User: Which surface does the nanobody cover on this target, a MerR family transcriptional regulator from Vibrio?

Target, possibly a single domain: MLIGAFSKQYNVTERTIRHYESIGLLPTLARNGRYRVFDQDAHQRMMFISRCKQIGLTLSEISELIPFFDAPKGERCKASLKVITDKKSVLNYEIEQKRAQLSRLEQLEKEVQQRIANTC

Starting nanobody: QVQLVESGGGLVQAGGSLRLSCAASGSTYIPDGSGWYRQAPGKQRELVATITSGGRTNYADSVKGRFTISRDNAKNTVYLQMNSLKPEDTAVYYCRHDNGILGFDLYYWGQGTQVTVSS

A model of the two together, with the target as the first chain:
């Protein structure tokens, strides 16, 4: 499969595909003459990248998992669990910050409502 | 970078037997699951047999009792023993390995080996 068809299939630009190749997310591709050929490893990696982005992983976090694609199951499970655990910690911290912001606004609302009730 | 290489295909008369092999190269990698699929001319690729890393097997109804899937972990090789072959078994046979990472399945296919059963 050539880059144009690959780009359409995964709904990503050719520039994005070349970027992924340059940073090691996609493999160095075989060529048929002057054209890149996207094999099944490239397809599997692109599908994986897309799924990881849907759950909010960064390209850096995704890169940590690429070396484990052909590793033993225990190593794949360990790497997966670490990435999940780290991401959950980040998200939980962000949720707590948002809850604190909401709590501050709820208190301010009560103060303003009290002031309106005491006017006049 | 797992590469799968099928072998053991060929021409055989009806009632005969063949043994297909699927070797994984590139590491000591052992898949979570493996399977054999086939595609006859003008038809969709269909499941023939699967085997898990723990040895559990599953077969398509059309091959039960005639075909046996097995694996040799020391050789990192999956086999399909095909007995009592029929002309209807004529197809390209593909090996597939499955792995999981982050709970996502990854699939790796072999190039296929031709099996032709003559009457």
């Amino acid at each position: 499969m050539l880059i144009g068809a690959f780009s359409k299939q995964y709904n990503v630009t050719e520039r994005t595909i070349r970027h992924y190749e340059s940073i090691g997310l996609l493999p160095t591709l075989a060529r048929n003459g002057r054209y890149r050929v996207f094999d099944q490893d490239a397809h599997q990696r692109m599908m994986f990248i897309s799924r990881c982005k849907q759950i909010g992983l960064t390209l850096s976090e995704i890169s940590e998992l690429i070396p484990f694609f052909d590793a033993p199951k225990g190593e794949r499970c360990k790497a997966s669990l670490k990435v999940i655990t780290d991401k959950k910690s980040v998200l939980n911290y962000e949720i707590e910050q948002k809850r604190a912001q909401l709590s501050r606004l709820e208190q301010l609302e009560k103060e303003v409502q009290q002031r309106i009730a005491n006017t006049c | 970078q797992v590469q799968l290489v099928e072998s053991g295909g060929g021409l055989v008369q009806a009632g005969g037997s063949l043994r297909l092999s699927c070797a994984a190269s590139g590491s000591t990698y052992i898949p979570d699951g493996s399977g054999w699929y086939r595609q006859a001319p003008g038809k969709q690729r269909e499941l023939v047999a699967t085997i898990t890393s723990g040895g559990r097997t599953n077969y398509a109804d059309s091959v039960k009792g005639r075909f046996t899937i097995s694996r040799d972990n020391a050789k990192n090789t999956v086999y399909l023993q095909m007995n009592s072959l029929k002309p209807e078994d004529t197809a390209v046979y593909y090996c597939r390995h499955d792995n999981g990472i982050l709970g996502f399945d990854l699939y790796y296919w072999g190039q296929g080996t031709q099996v032709t059963v003559s009457s």

Expert: It covers a mostly helical patch, with the target's hydrophobic F48, L65 and F69 bordered by polar Q44, R51, D70 and R76. All structures and binding outcomes here are computed, not measured. Numbering is sequential along each chain, without an antibody scheme.

User: Round 1 changes the binder's CDR3: N to Y at position 99, L to I at 102 and Y to R at 107. What happens?

Expert: N99 hydrogen-bonds to the target's R76, L102 nestles among F48, L65, S80 and I84, and Y107's backbone bonds to Q44. The calculation strongly disfavors the set. No reliable pose emerges to explain why.

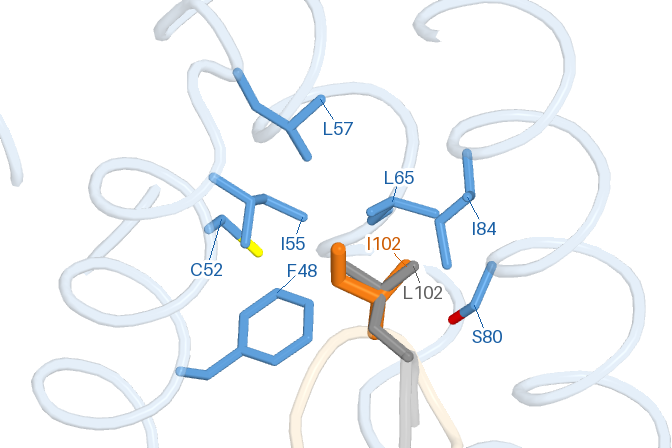
L to I at position 102 near target F48, L65 and I84, with the old side chain gray, the new orange and target residues blue. In every panel, a dashed line is a polar contact in that particular model; a bond that most other predictions lack is treated as absent in the text.

User: What about D to Q at position 105 and Y to D at 107?

Expert: Their backbones bond to the target's R51 and Q44, respectively. The predicted loss is large, and the binder's placement becomes uncertain. The starting design remains the parent sequence.

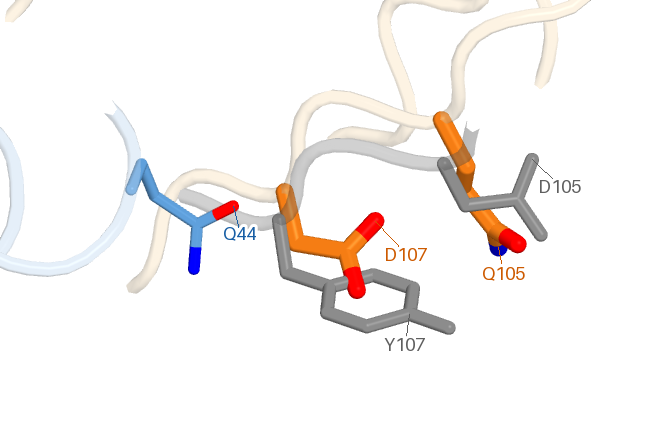
Y to D at 107 and D to Q at 105, overlaid on the earlier pose by target Q44.

User: And N to W at position 99 with L to F at 106?

Expert: N99 meets the target's R76, and L106 touches F48 and F69. The modelled interaction gets stronger, so both carry forward. W99 lies against F69 and R76, and F106 against Q44, M47 and F48. Broader rings probably cover more surface, though neither replacement is isolated.

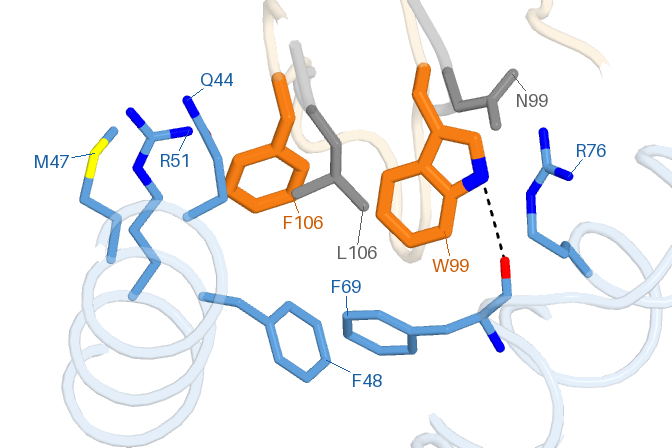
L to F at 106 and N to W at 99, with target F48, F69 and R76.

User: Next is Y to S at position 29 and I to Y at 30, in CDR1, plus Y to R at 107.

Expert: In this parent sequence, Y29 lacks a steady contact, I30 grazes the target's R76, and Y107's backbone bonds to Q44. The trio is predicted to bind better and is kept. S29 hydrogen-bonds to D70, while Y30 covers D70, A71 and P72 and bonds to R76 through its backbone. R107 retains the Q44 bond, and the binder's G103 gains one to R51. A closer CDR1 fit may explain the gain.

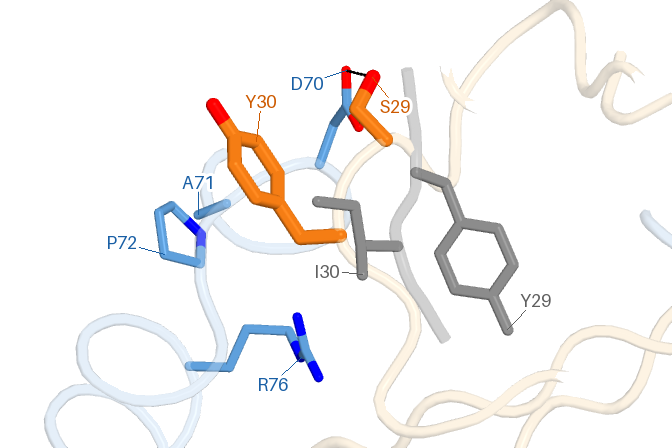
I to Y at 30 and Y to S at 29, beside target D70, P72 and R76.

User: How do S to M at position 34, W to Q at 99 and F to L at 106 fare?

Expert: S34 has no lasting contact, W99 touches the target's F69 and R76, and F106 now spans Q44, R45, F48 and F69. The modelled interaction gets much weaker. Q99 bonds to F69's backbone, but L106 gives up R45 and F48, suggesting that one polar bond cannot repay the lost rings.

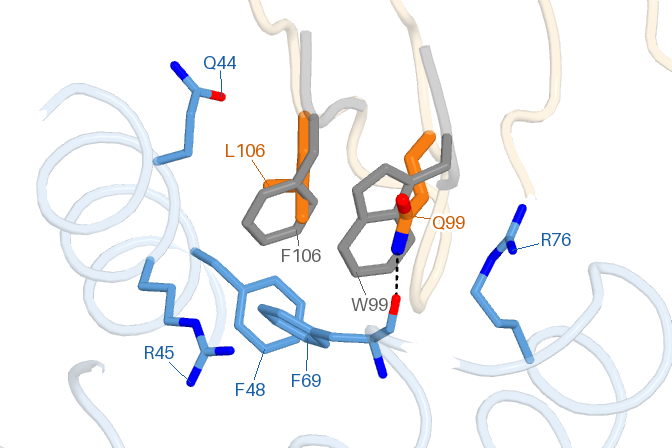
F to L at 106 and W to Q at 99, near target F48, F69 and R76.

User: Round 6 has Y to G at position 30, F to L at 106 and R to Y at 107.

Expert: Y30 covers the target's D70 loop, F106 the patch around F48, and R107 bonds to Q44. This is predicted to destabilize the complex greatly. The Q44 bond survives, but G30 leaves the loop and L106 reaches only F69, so lost packing is the likely cause.

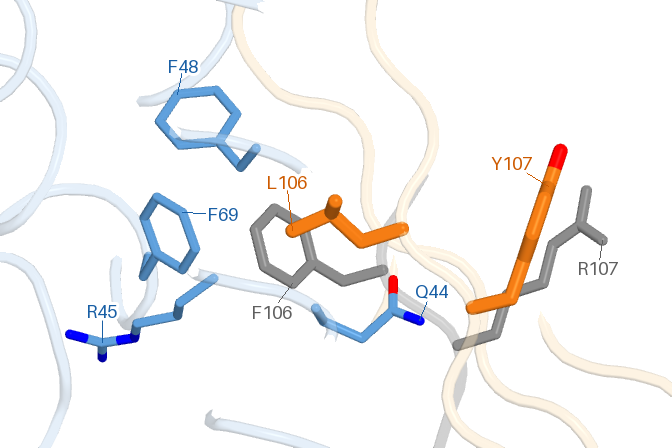
F to L at 106 and R to Y at 107, with target Q44, F48 and F69.

User: What of W to M at position 99, L to Y at 102 and G to W at 103?

Expert: W99 rests on the target's F69 and R76, L102 sits by L65 and I84, and G103's backbone bonds to R51. A large predicted loss follows. Y102 and W103 find new neighbors, including A79 and I55 respectively, but M99 loses its hold and CDR1 loses D70 contacts. The added bulk may displace the binder.

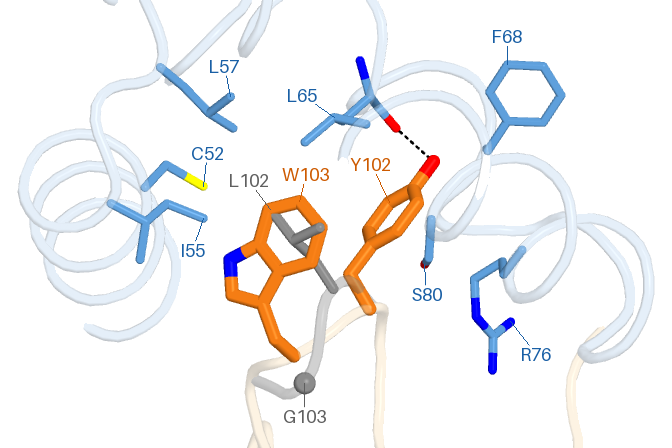
L to Y at 102 and G to W at 103, among target C52, I55 and L65.

User: And Y to F at position 30, F to Y at 106 and Y to L at 108?

Expert: Y30 lies on the target's D70 loop, F106 around F48, and Y108 against Q40 and D41, hydrogen-bonding to D41. The variant is predicted to bind far worse. F30 keeps its contacts, but Y106 retains only Q44 and L108 only Q40. A hydroxyl may suit the acidic D41 better than the greasy patch around F48.

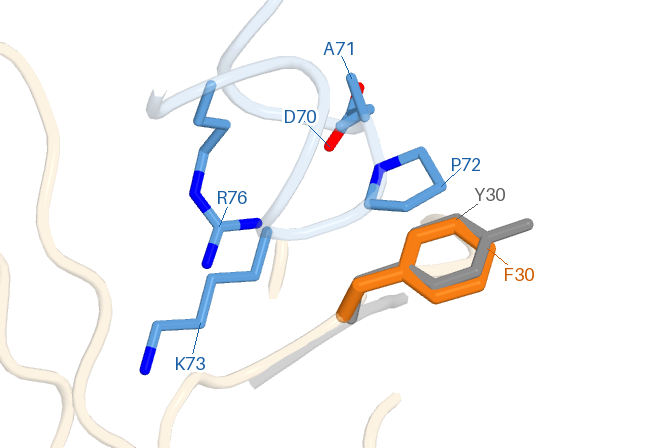
Y to F at 30, beside target D70, A71 and P72.

User: Round 9 brings S to R at position 27, Y to F at 30 and G to S at 100.

Expert: S27 skims the target's D70, Y30 covers that loop, and G100's backbone bonds to R76. The calculation disfavors this. R27 adds little and S100 keeps the bond, but F30 slips off the loop. Since F30 stayed put in round 8, the missing hydroxyl alone is an unlikely explanation.

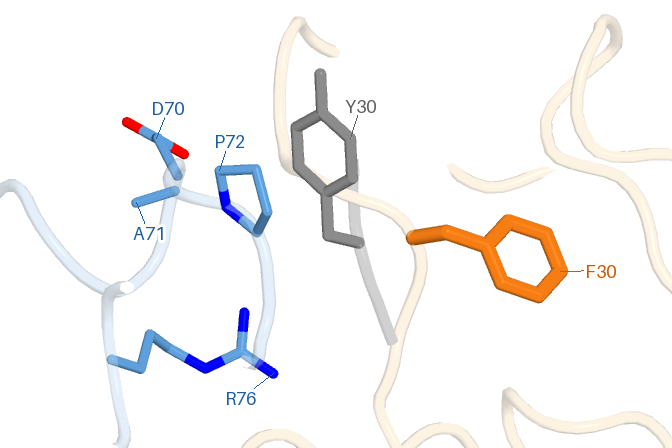
Y to F at 30, with target D70, P72 and R76.

User: How about Y to R at position 30, W to N at 99 and F to L at 106?

Expert: These rings contact the target's D70 loop, R76 and F48, respectively, and the latter two share F69. The modelled interaction weakens sharply. R30 only brushes R76, N99 keeps just R76, and L106 just F69, probably leaving too little surface buried.

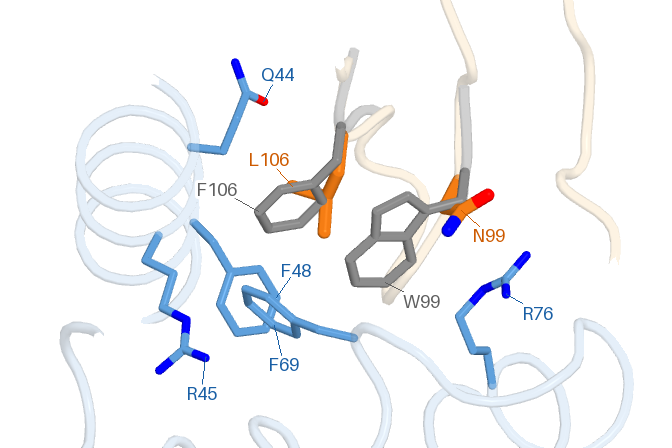
F to L at 106 and W to N at 99, by target F48, F69 and R76.

User: What follows from T to N at position 28 and Y to V at 30?

Expert: T28 hardly reaches the target's D70, while Y30 spans D70 to P72. The pair is predicted to bind worse. N28 remains marginal, V30 seems too short to cover the loop, and the binder's S29 loses its D70 bonds.

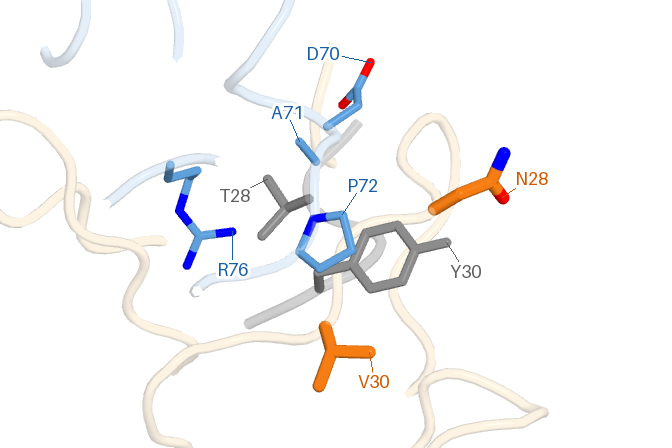
Y to V at 30 and T to N at 28, near target D70 and P72.

User: Round 12 is W to L at position 99 and G to Y at 100.

Expert: Both touch the target's R76, and W99 also meets F69. The predicted loss is large. Those contacts persist, but the binder shifts, losing bonds to D70 and R51. A ring may be hard to accommodate in glycine's place, though L99 could also contribute.

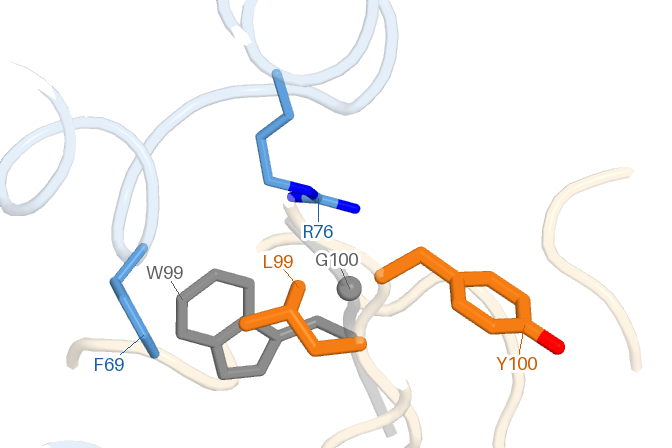
W to L at 99 and G to Y at 100, against target F69 and R76.

User: And I to L at position 101 with F to Y at 106?

Expert: I101 sits among the target's F48, L65, F68, F69 and R76, with F106 sharing F48 and F69. The calculation heavily disfavors the pair. L101 loses L65 and F68, and Y106 loses R45 and F69. This hydrophobic center appears sensitive to exact shape.

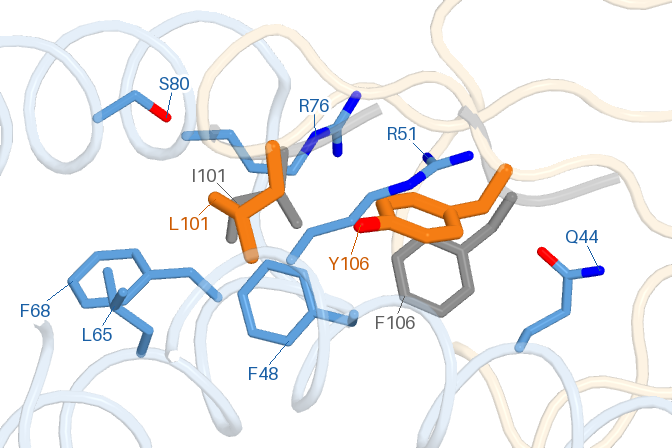
I to L at 101 and F to Y at 106, around target F48, L65 and F68.

User: What about G to A at position 33, with T to I at 57 and N to K at 58 in CDR2?

Expert: None has a steady target contact. The set is predicted to stabilize the complex and becomes the parent sequence. The new residues stay off the target too, so contacts do not explain the gain.

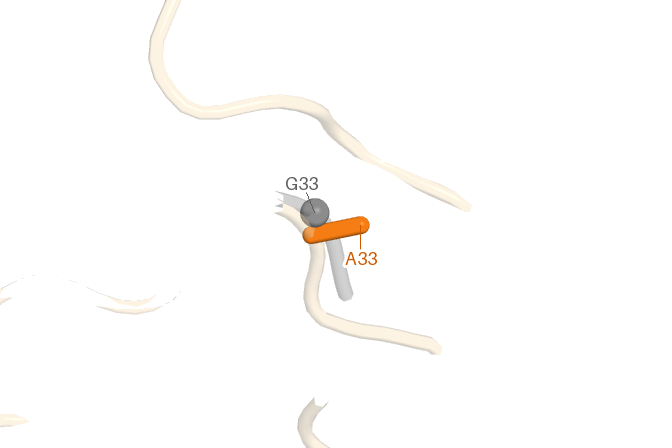
G to A at 33, with no target residue close enough to draw.

User: Round 15 has I to A at position 101, L to I at 102 and F to A at 104.

Expert: All three press on the target's F48, with I101 and L102 also on L65, and F104 on Q44 and M47. The variant is predicted to bind much worse. It has no dependable pose, perhaps because the alanines hollow out the hydrophobic core.

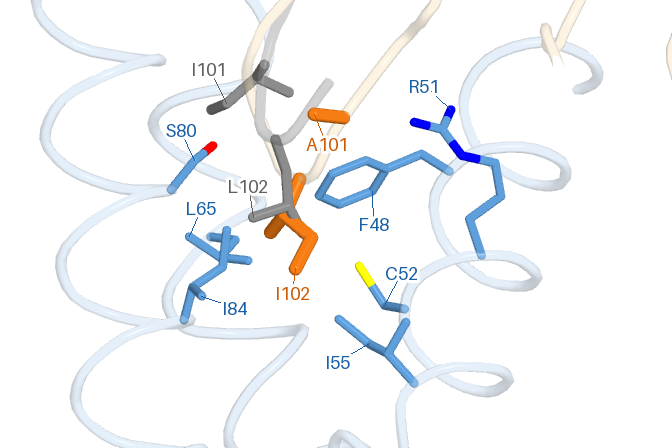
L to I at 102 and I to A at 101, near target F48, L65 and I84.

User: And W to F at position 99, G to I at 100 and L to F at 102?

Expert: W99 and G100 meet the target's R76, and L102 fits between F48 and I84. A steep predicted loss results, with no trustworthy pose. Crowding at 100 or 102 is one possibility.

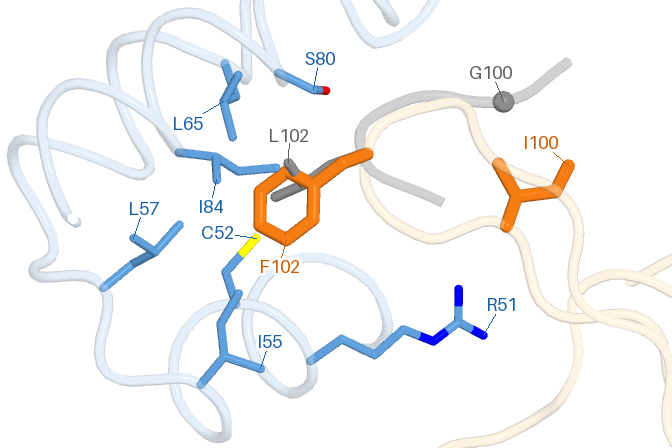
L to F at 102 and G to I at 100, with target L65, S80 and I84.

User: How do F to Y at position 104 and Y to F at 108 compare?

Expert: F104 lies on the target's Q44, M47 and F48, and Y108 hydrogen-bonds to D41. The modelled interaction gets weaker. Y104 adds a bond to Q44's backbone and touches R51, but F108 cannot bond to D41. That loss, or the cost of burying Y104's hydroxyl, may outweigh the additions.

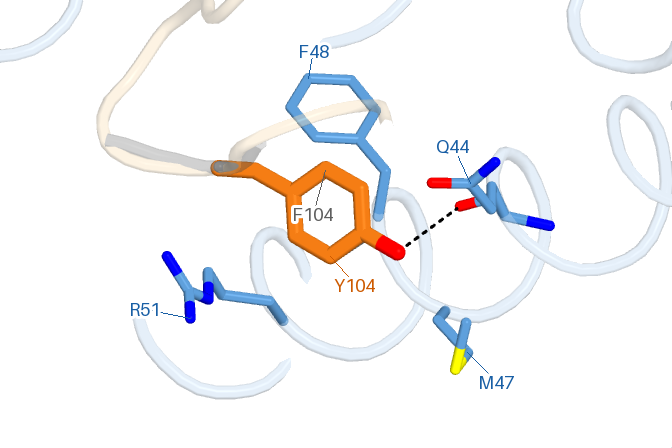
F to Y at 104, beside target Q44, M47, F48 and R51.

User: Round 18 pairs Y to P at position 30 with F to L at 106.

Expert: Y30 covers the target's D70 loop and F106 the F48 patch. This is predicted to destabilize the complex substantially. P30 merely grazes R76 and L106 holds only F69, again suggesting that smaller side chains cannot stand in for these rings.

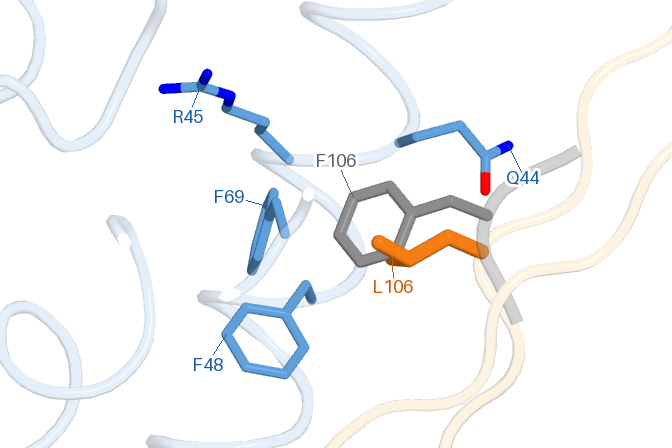
F to L at 106, with target Q44, R45, F48 and F69.

User: And S to N at position 29 with W to E at 99?

Expert: S29 bonds to the target's D70, and W99 leans on F69 and R76. The calculation strongly disfavors the pair. Glutamate could in principle pair with R76, but no credible pose emerges to show it.

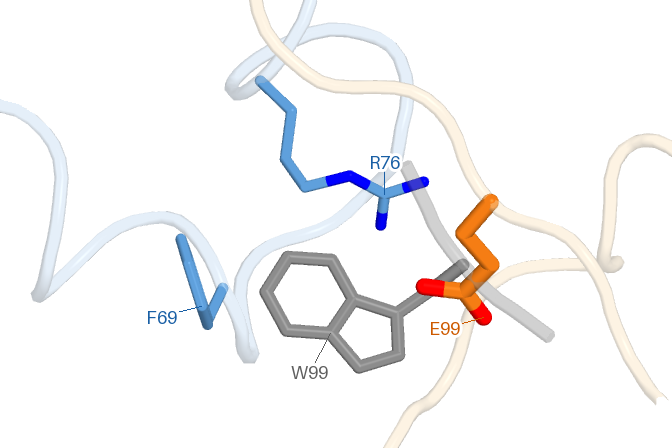
W to E at 99, near target F69 and R76.

User: Which design comes out best, and what does this target want?

Expert: The design from round 14, which also carries the replacements from rounds 3 and 4, is predicted to bind far better than the start, with a confidently modelled interface.

Its sequence is: QVQLVESGGGLVQAGGSLRLSCAASGSTSYPDASGWYRQAPGKQRELVATITSGGRIKYADSVKGRFTISRDNAKNTVYLQMNSLKPEDTAVYYCRHDWGILGFDFRYWGQGTQVTVSS

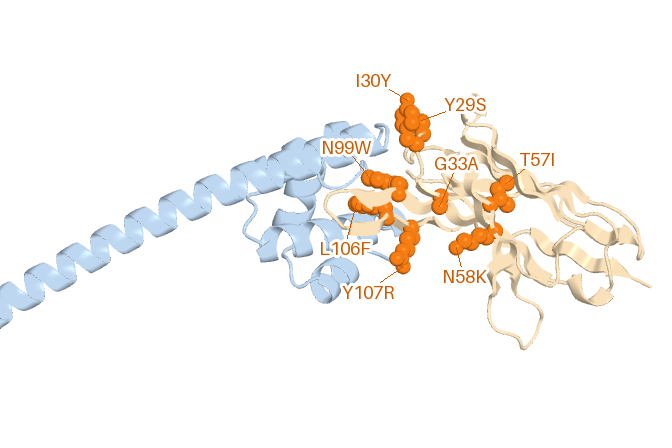
The final complex, target pale blue and binder pale orange, with side chains that differ from the start as orange spheres.

The predictions favor a closely fitted hydrophobic CDR3, with the binder's I101, L102, F104 and F106 surrounding the target's F48, and W99 against F69 and R76. At the rim, they favor a small polar S29 bonding to the target's D70, an aromatic Y30 over that loop, and Y108's hydroxyl at D41. The binder's acidic D32 keeps a salt bridge to R76, while G100, G103 and R107 bond through their backbones to R76, R51 and Q44.

They disfavor variants that shrink the rings at 30, 99 or 106, add hydroxyls at 104 or 106, reshape 101 or 102, or put bulk at 100 or 103. Because the replacements come in groups, each single-position preference remains an inference.